# A nanobody against a bacterial nucleotidyl transferase domain

The starting design was a 112-residue nanobody that sat mainly on its CDR2 loop against a bacterial polymerase nucleotidyl transferase domain-containing protein. All structures and binding effects described here were predicted by computation, not measured.

Target sequence: MKPSEALIANRVAIRRIVELHRAGNARIFGSVLRGEDTDASDLDILVDPTPQTTLFDIGAIRHELSKLLGVPVDVLTPNALPDTFRAAILDQAQAI

Starting nanobody: EVQLVESGGGLVQAGGSLRLSCVASGITIENDSVAWYRQPPGNERDWVATIFLVLTAYADSVKGRFTVSRDNAKNTLYLQMNSLEPEDTATYYCWDEDYDIWGQGTLVTVSS

A model of the two together, with the target as the first chain:
Amino acid sequence: MKPSEALIANRVAIRRIVELHRAGNARIFGSVLRGEDTDASDLDILVDPTPQTTLFDIGAIRHELSKLLGVPVDVLTPNALPDTFRAAILDQAQAI
Amino acid sequence: EVQLVESGGGLVQAGGSLRLSCVASGITIENDSVAWYRQPPGNERDWVATIFLVLTAYADSVKGRFTVSRDNAKNTLYLQMNSLEPEDTATYYCWDEDYDIWGQGTLVTVSS
């Protein structure tokens, strides 16, 4: 299954899992955003942490989304984005 | 008032094509998940296709024959239906998931 198909079917559940782990503003970027994903692609998700959000929360989101969707999921915060690409990714990312 | 209005339904021979339109007013659908469903006579409403951003997904029964698209300038969702079969006979509805709003439906009849 392509990550894009999993995303379309599960938008509400994705937002809920992100919120349960003290984060918000779930967005997509990368190949899924551009419609270029394959069965081998990851689903790249960007979330905004709160001051209380820990790396454990981010890991839990990644684990639970991977389990829910049956595809590899990468979960990043703005500060975790590579410096070179951060501004472009933040500008292009689209809300789930 | 927010409203979705389908059009383009009609009678078509098997193997033919139709293009359905769903015009949205009172909302902008560009960033919404919008979908086509169909209800065959005497049956439940079945999912057909969804578009969200540039992403599309299709029911297995229509893959390769139907194409969903959106024209953001016209605030309109389309369904291009090719290689139509009698089993495609149904009332077709559009749905905006983000607002949870349905159109009134447009009837498609495919004759053999």

Numbering runs sequentially along each chain, without an antibody scheme. In CDR2, Thr50 and Ala57 rested on the target's helical Ile8, and Leu55 lay against its Ser4, Ile8 and Val32. The binder's Phe52 met the target's Leu7, Arg11 and Ile96, while Leu53 reached a target loop at Gln94. The target's Arg11 also touched Ser33 of CDR1 and formed salt bridges with Glu97 and Asp98 of CDR3.

Each round mutated the baseline, meaning the best nanobody so far, and was compared with it.

## The surroundings of the target's Arg11

Round 1 combined Phe52→Leu with Val54→Arg and gave a poorer predicted binder, with no reliable placement on the target. Leucine offered less surface than the ring that had spanned the target's Leu7, Arg11 and Ile96. Val54 had only grazed the target's Leu33, Arg34 and Gly35, and an arginine there may have been repelled by Arg34.

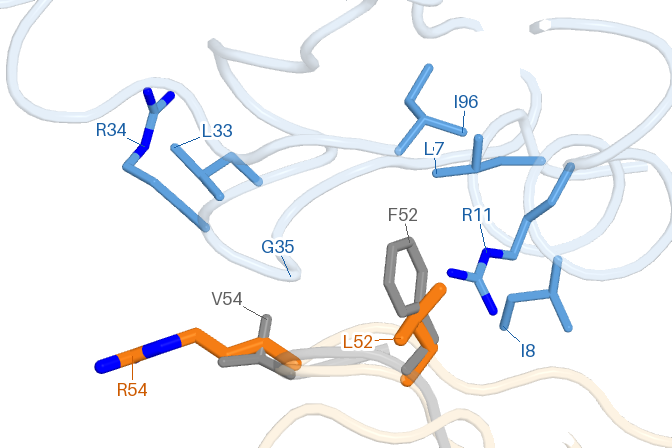
Phe52→Leu and Val54→Arg near the target's Leu7, Arg11, Arg34 and Ile96, with old side chains gray, new ones orange and target residues blue. In every panel, a dashed line is a polar contact in that particular model; the text follows the consensus of the predictions, so the two can differ.

In round 2, Leu53→Asp with Asp98→Phe was computed to be unfavorable. The pair put a charge where leucine had touched the target's Gln94 and removed a salt bridge to its Arg11. Either could have been costly, and the binding pose became uncertain.

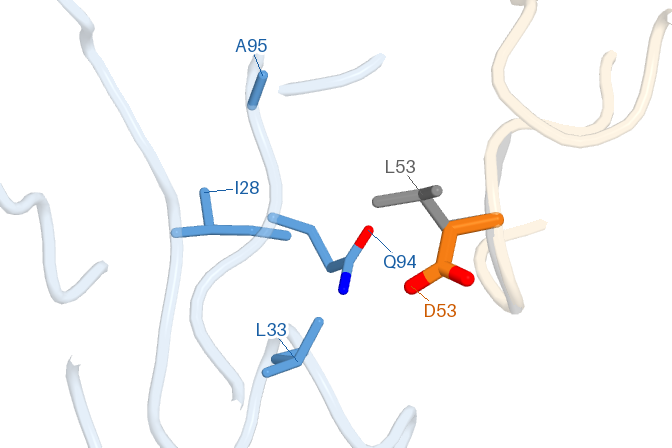
Leu53→Asp, with the variant laid onto the earlier design's pose, near the target's Leu33, Gln94 and Ala95.

Round 3 tried Ser33→Thr alone, which was expected to hurt. Serine had lain against the target's Arg11. Threonine adds a methyl group close to the backbone, perhaps an awkward place for bulk, but no dependable pose emerged to confirm this.

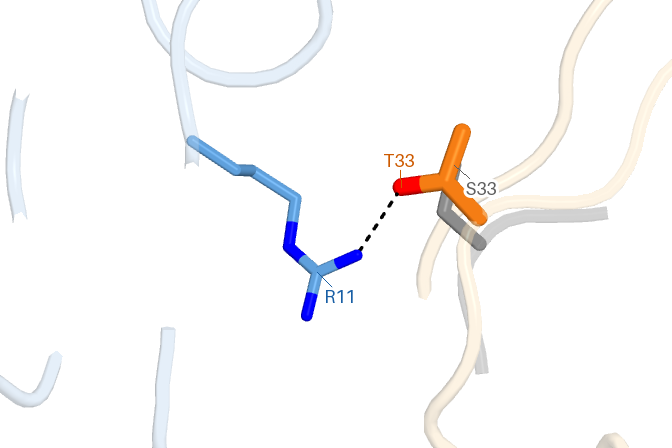
Ser33→Thr beside the target's Arg11.

Phe52→Tyr, in round 4, made a poorer predicted binder that could not be placed with confidence. The only addition was a hydroxyl, which may have been hard to accommodate where the ring met the target's Leu7, Arg11 and Ile96.

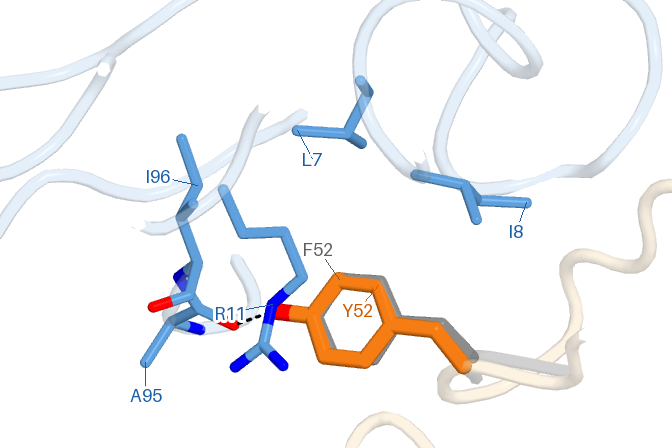
Phe52→Tyr among the target's Leu7, Arg11 and Ile96.

Round 5 paired Ser33→Lys with Asp98→Ser, and the result was computed to be unfavorable. Both original residues had contacted the target's Arg11. Adding a positive charge near that arginine while removing a negative one plausibly explained why the pose was left unresolved.

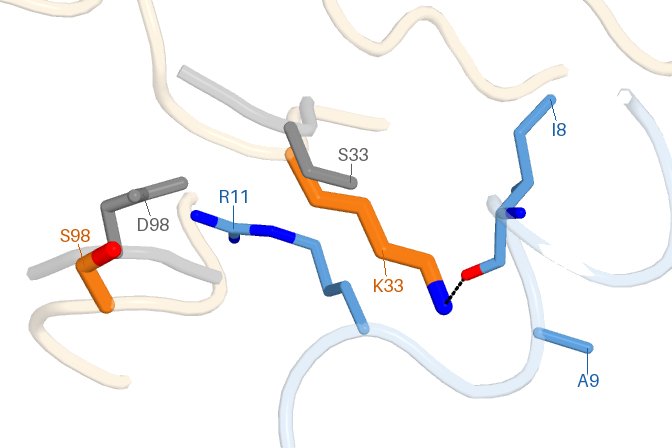
Ser33→Lys and Asp98→Ser near the target's Ile8, Ala9 and Arg11.

Phe52→Met and Asp98→Met were together expected to hurt in round 6. Flexible, uncharged methionine could supply neither the flat ring nor the salt bridge that had met the target's Arg11. No trustworthy complex was obtained.

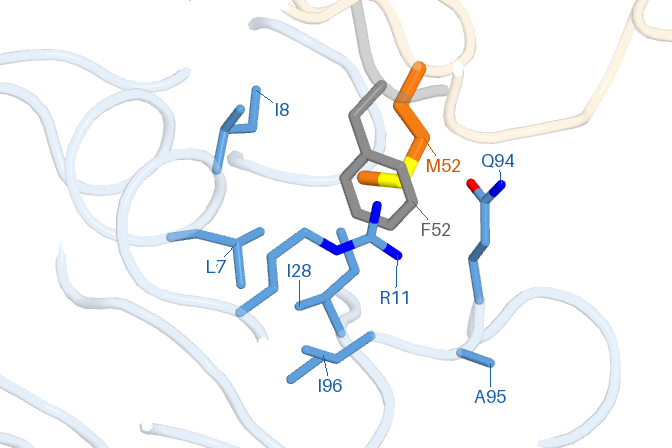
Phe52→Met near the target's Leu7, Arg11 and Ile96.

Round 7 introduced Ser33→Gln and Val54→Gln, yielding a better predicted binder. Where serine had touched only the target's Arg11, Gln33 also lay against Ile8 and hydrogen-bonded to its backbone. Glutamine carries an uncharged amide on a longer arm, which may have suited that reach. Gln54 merely brushed the target's Leu33 and Arg34, although neither mutation was tested alone.

Elsewhere, the binder's Leu53 gained contact with the target's Ile28, Ala57 left Ile8, and Glu97 lost its salt bridge to Arg11. Both glutamines entered the baseline.

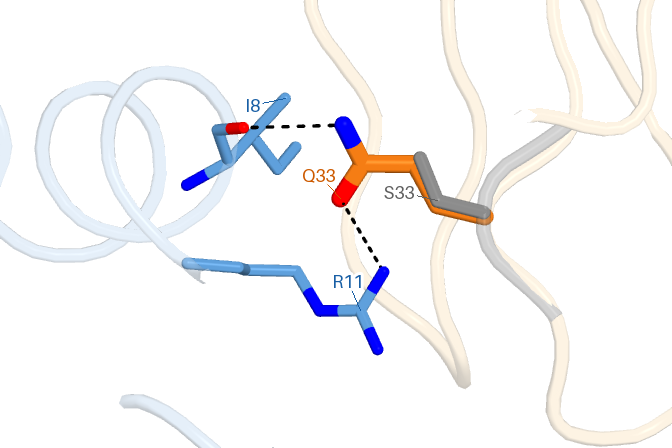
Ser33→Gln beside the target's Ile8 and Arg11.

## CDR2 and the target's hydrophobic surface

In round 8, Leu53→Gln with Asp98→Ser was computed to be strongly unfavorable, and the pose was no longer credible. Leu53 had rested against the target's Ile28 and Gln94, so the pair gave up a nonpolar contact along with the salt bridge to the target's Arg11.

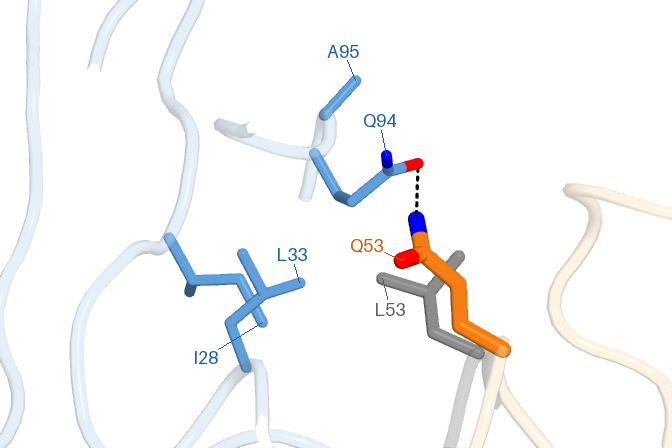
Leu53→Gln near the target's Ile28, Leu33 and Gln94.

The single mutation of round 9, Leu55→Met, was expected to help. Methionine kept leucine's contacts with the target's Ser4, Ile8 and Val32 and extended to Leu7 and Ile28, while the binder's Leu53 lost touch with Ile28. A longer, unbranched side chain apparently fitted this largely hydrophobic patch more fully. Met55 was carried forward.

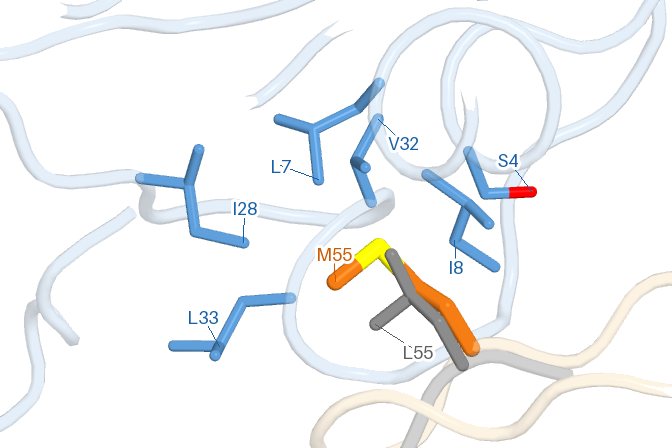
Leu55→Met among the target's Ser4, Leu7, Ile8, Ile28 and Val32.

Round 10 brought Asn31→Gly and Leu53→Trp, and produced a better predicted binder. Asn31 had only skimmed the target's Gln94, and glycine made no lasting contact. Trp53 kept leucine's contact with the target's Gln94, added Leu33, and hydrogen-bonded to the backbone of Ala95. An indole offers both a broad face and an NH donor, making it the likelier contributor, though the mutations were not separated. Both joined the baseline.

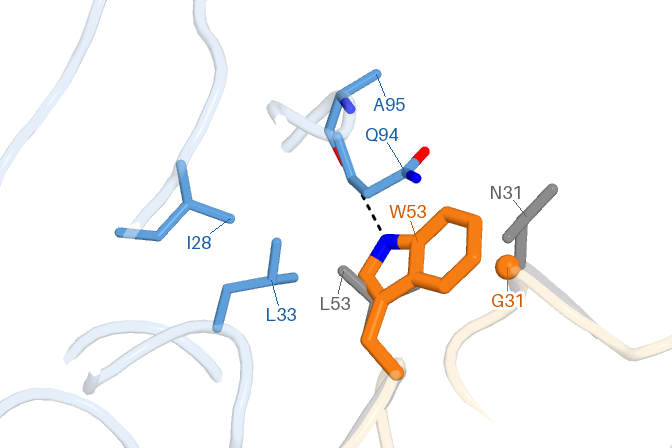
Leu53→Trp and Asn31→Gly near the target's Leu33, Gln94 and Ala95.

Phe52→Ala with Thr56→Ile, in round 11, was expected to hurt badly and left no convincing pose. Thr56 had been only in glancing contact with the target's Glu5 and Ile8. The more obvious suspect was alanine, which removed the whole ring from the target's Leu7, Arg11 and Ile96.

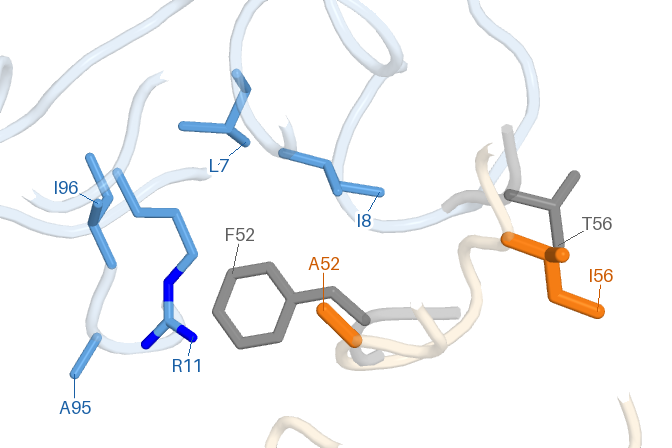
Phe52→Ala and Thr56→Ile near the target's Leu7, Ile8, Arg11 and Ile96.

Round 12 tested Trp53→Ile and Gln54→Asn, a combination computed to be unfavorable. Ile53 still touched the target's Leu33 and Gln94 but could not make the hydrogen bond to Ala95. Asn54 lay against the target's Arg34, as Gln54 by then did. The contrast suggested that tryptophan offered more than nonpolar contact alone.

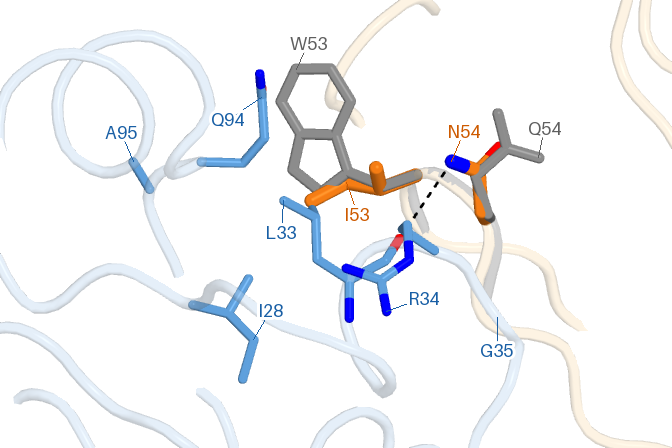
Trp53→Ile and Gln54→Asn near the target's Leu33, Arg34, Gln94 and Ala95.

## Around the target's Ile8

With Thr50→Tyr, round 13 gave a much poorer predicted binder. Threonine had sat against the target's Ile8, and there may have been no room for a large ring. Crowding remained an inference, because the variant had no reliable pose.

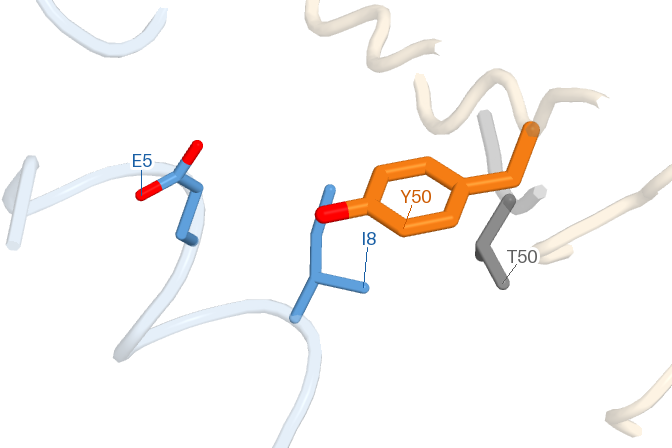
Thr50→Tyr near the target's Glu5 and Ile8.

In round 14, Phe52→Tyr and Ala57→Gln were together expected to hurt. Tyr52 kept the target's Leu7 and Arg11, exchanged Ile96 for Ile8, and hydrogen-bonded to Arg11 and the Ala95 backbone. Ala57 had returned to the target's Ile8 in the baseline, but Gln57 touched Glu5 instead, and the binder's Thr50 also left Ile8. The new hydrogen bonds may not have repaid the lost nonpolar contacts.

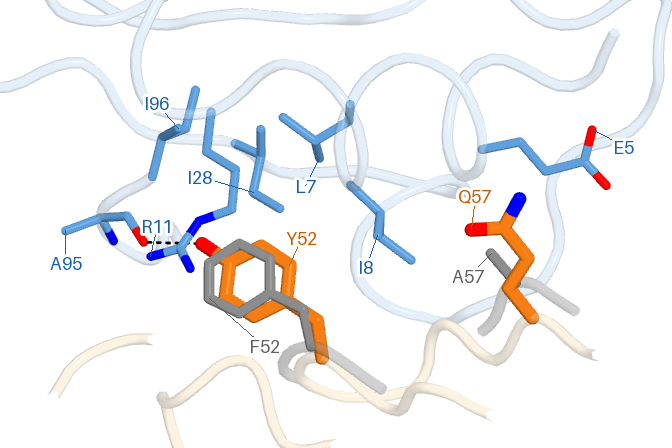
Phe52→Tyr and Ala57→Gln near the target's Glu5, Ile8, Arg11, Ala95 and Ile96.

Round 15 joined Thr50→Ser to Asp98→Ser and was computed to be highly unfavorable, with the nanobody's position left in doubt. It trimmed a side chain touching the target's Ile8 and removed the salt bridge to Arg11, so the cost of Ser50 itself stayed unknown.

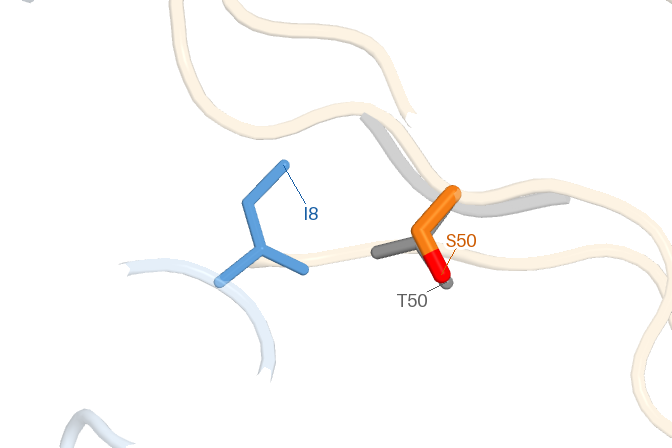
Thr50→Ser beside the target's Ile8.

## Across the CDR2 and CDR3 contacts

Round 16 made Phe52→Leu on its own, and the variant was a far poorer predicted binder. Leucine still met the target's Arg11 but no longer reached Leu7 or Ile96. Being hydrophobic was evidently not enough, and the size and shape of the phenyl ring seemed to matter.

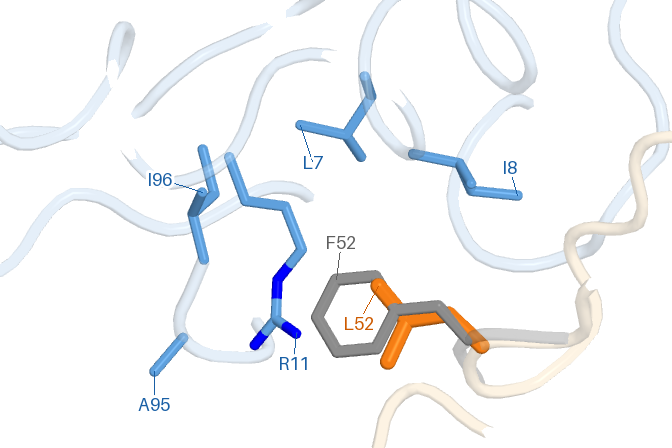
Phe52→Leu among the target's Leu7, Arg11 and Ile96.

Trp53→Ser and Asp98→Leu, in round 17, were expected to hurt severely. Serine removed the indole that had engaged the target's Leu33, Gln94 and Ala95, and leucine could not form a salt bridge with its Arg11. The prediction settled on no clear arrangement.

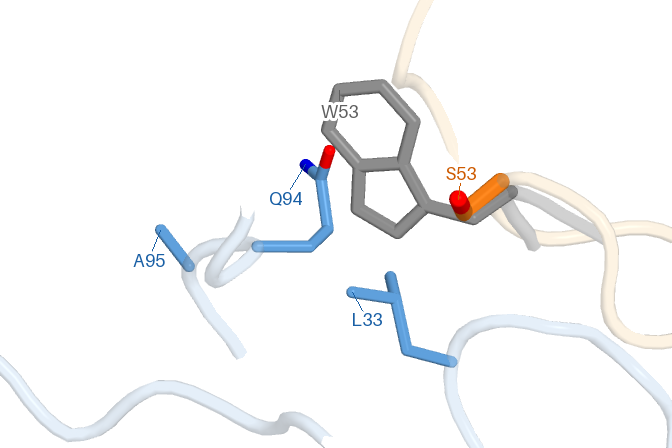
Trp53→Ser near the target's Leu33, Gln94 and Ala95.

In round 18, Asp98→Lys alone was computed to be very unfavorable. Aspartate had paired with the target's Arg11, whereas the like-charged lysine held no stable target contact. The binder's Glu97 regained its salt bridge to Arg11, but Gln33 lost both its contact and its hydrogen bond with the target's Ile8. A neighboring acid apparently could not make up for the charge reversal.

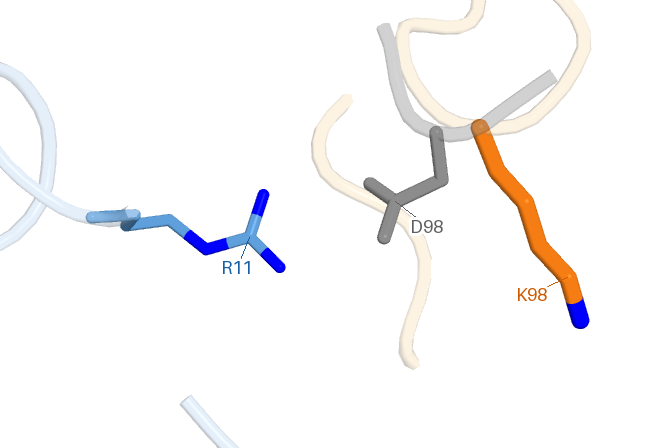
Asp98→Lys near the target's Arg11.

Round 19 combined Gln54→Asp with Ala57→Leu, giving a better predicted binder. Leu57 kept alanine's contact with the target's Ile8 and extended to Glu5. Asp54 lay against the target's Arg34 as glutamine had, and its negative charge may have helped, although no salt bridge was seen. The binder's Phe52 exchanged the target's Leu7 for Ile8, and Thr50 lost its Ile8 contact. Both mutations were kept, with their separate contributions unknown.

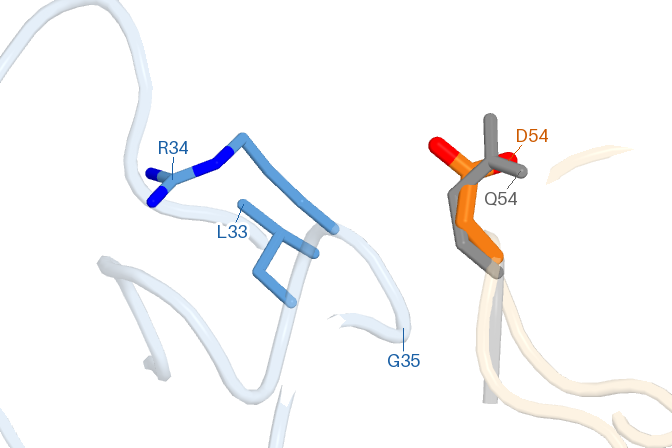
Gln54→Asp near the target's Leu33, Arg34 and Gly35.

## What the target wants from a binder

The round 19 design was the best overall, a far better predicted binder than the start, with a confidently modelled interface. It carried Asn31→Gly, Ser33→Gln, Leu53→Trp, Val54→Asp, Leu55→Met and Ala57→Leu.

Final nanobody: EVQLVESGGGLVQAGGSLRLSCVASGITIEGDQVAWYRQPPGNERDWVATIFWDMTLYADSVKGRFTVSRDNAKNTLYLQMNSLEPEDTATYYCWDEDYDIWGQGTLVTVSS

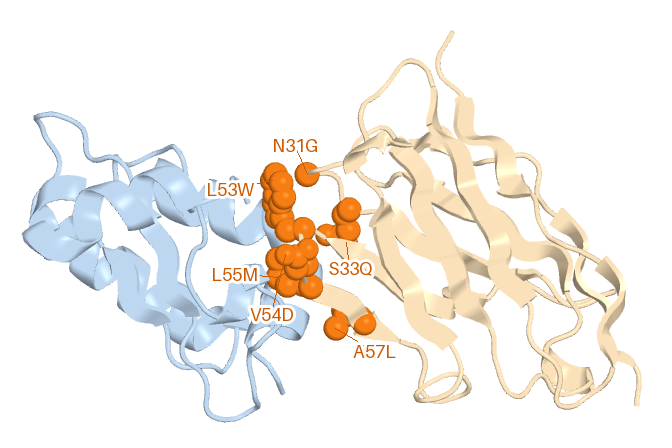
The whole final complex, with the target pale blue, the binder pale orange and side chains that differ from the start shown as orange spheres.

The predictions favored a largely hydrophobic CDR2 fitted closely to the target. Position 52 called for phenylalanine, which ended against the target's Ile8, Arg11 and Ile96. Position 55 did better with flexible methionine, spanning the target's Ser4, Leu7, Ile8, Ile28 and Val32. With support only from paired mutations, they also favored tryptophan at 53, covering the target's Leu33 and Gln94 and bonding to the Ala95 backbone, and leucine at 57, over its Glu5 and Ile8.

Among polar residues, the predictions favored aspartate at 98 for its salt bridge to the target's Arg11, and every variant that replaced it fared worse. Glutamine at 33, bonding to the backbone of the target's Ile8, and aspartate at 54, beside its Arg34, each arrived with a partner mutation and were less firmly established.

The predictions argued against a bulky ring at 50, threonine at 33, and leucine, tyrosine or probably any smaller residue at 52. Variants with small or polar side chains at 53, or with positive charges near the target's Arg11 or Arg34, were also disfavored, most clearly when lysine replaced Asp98.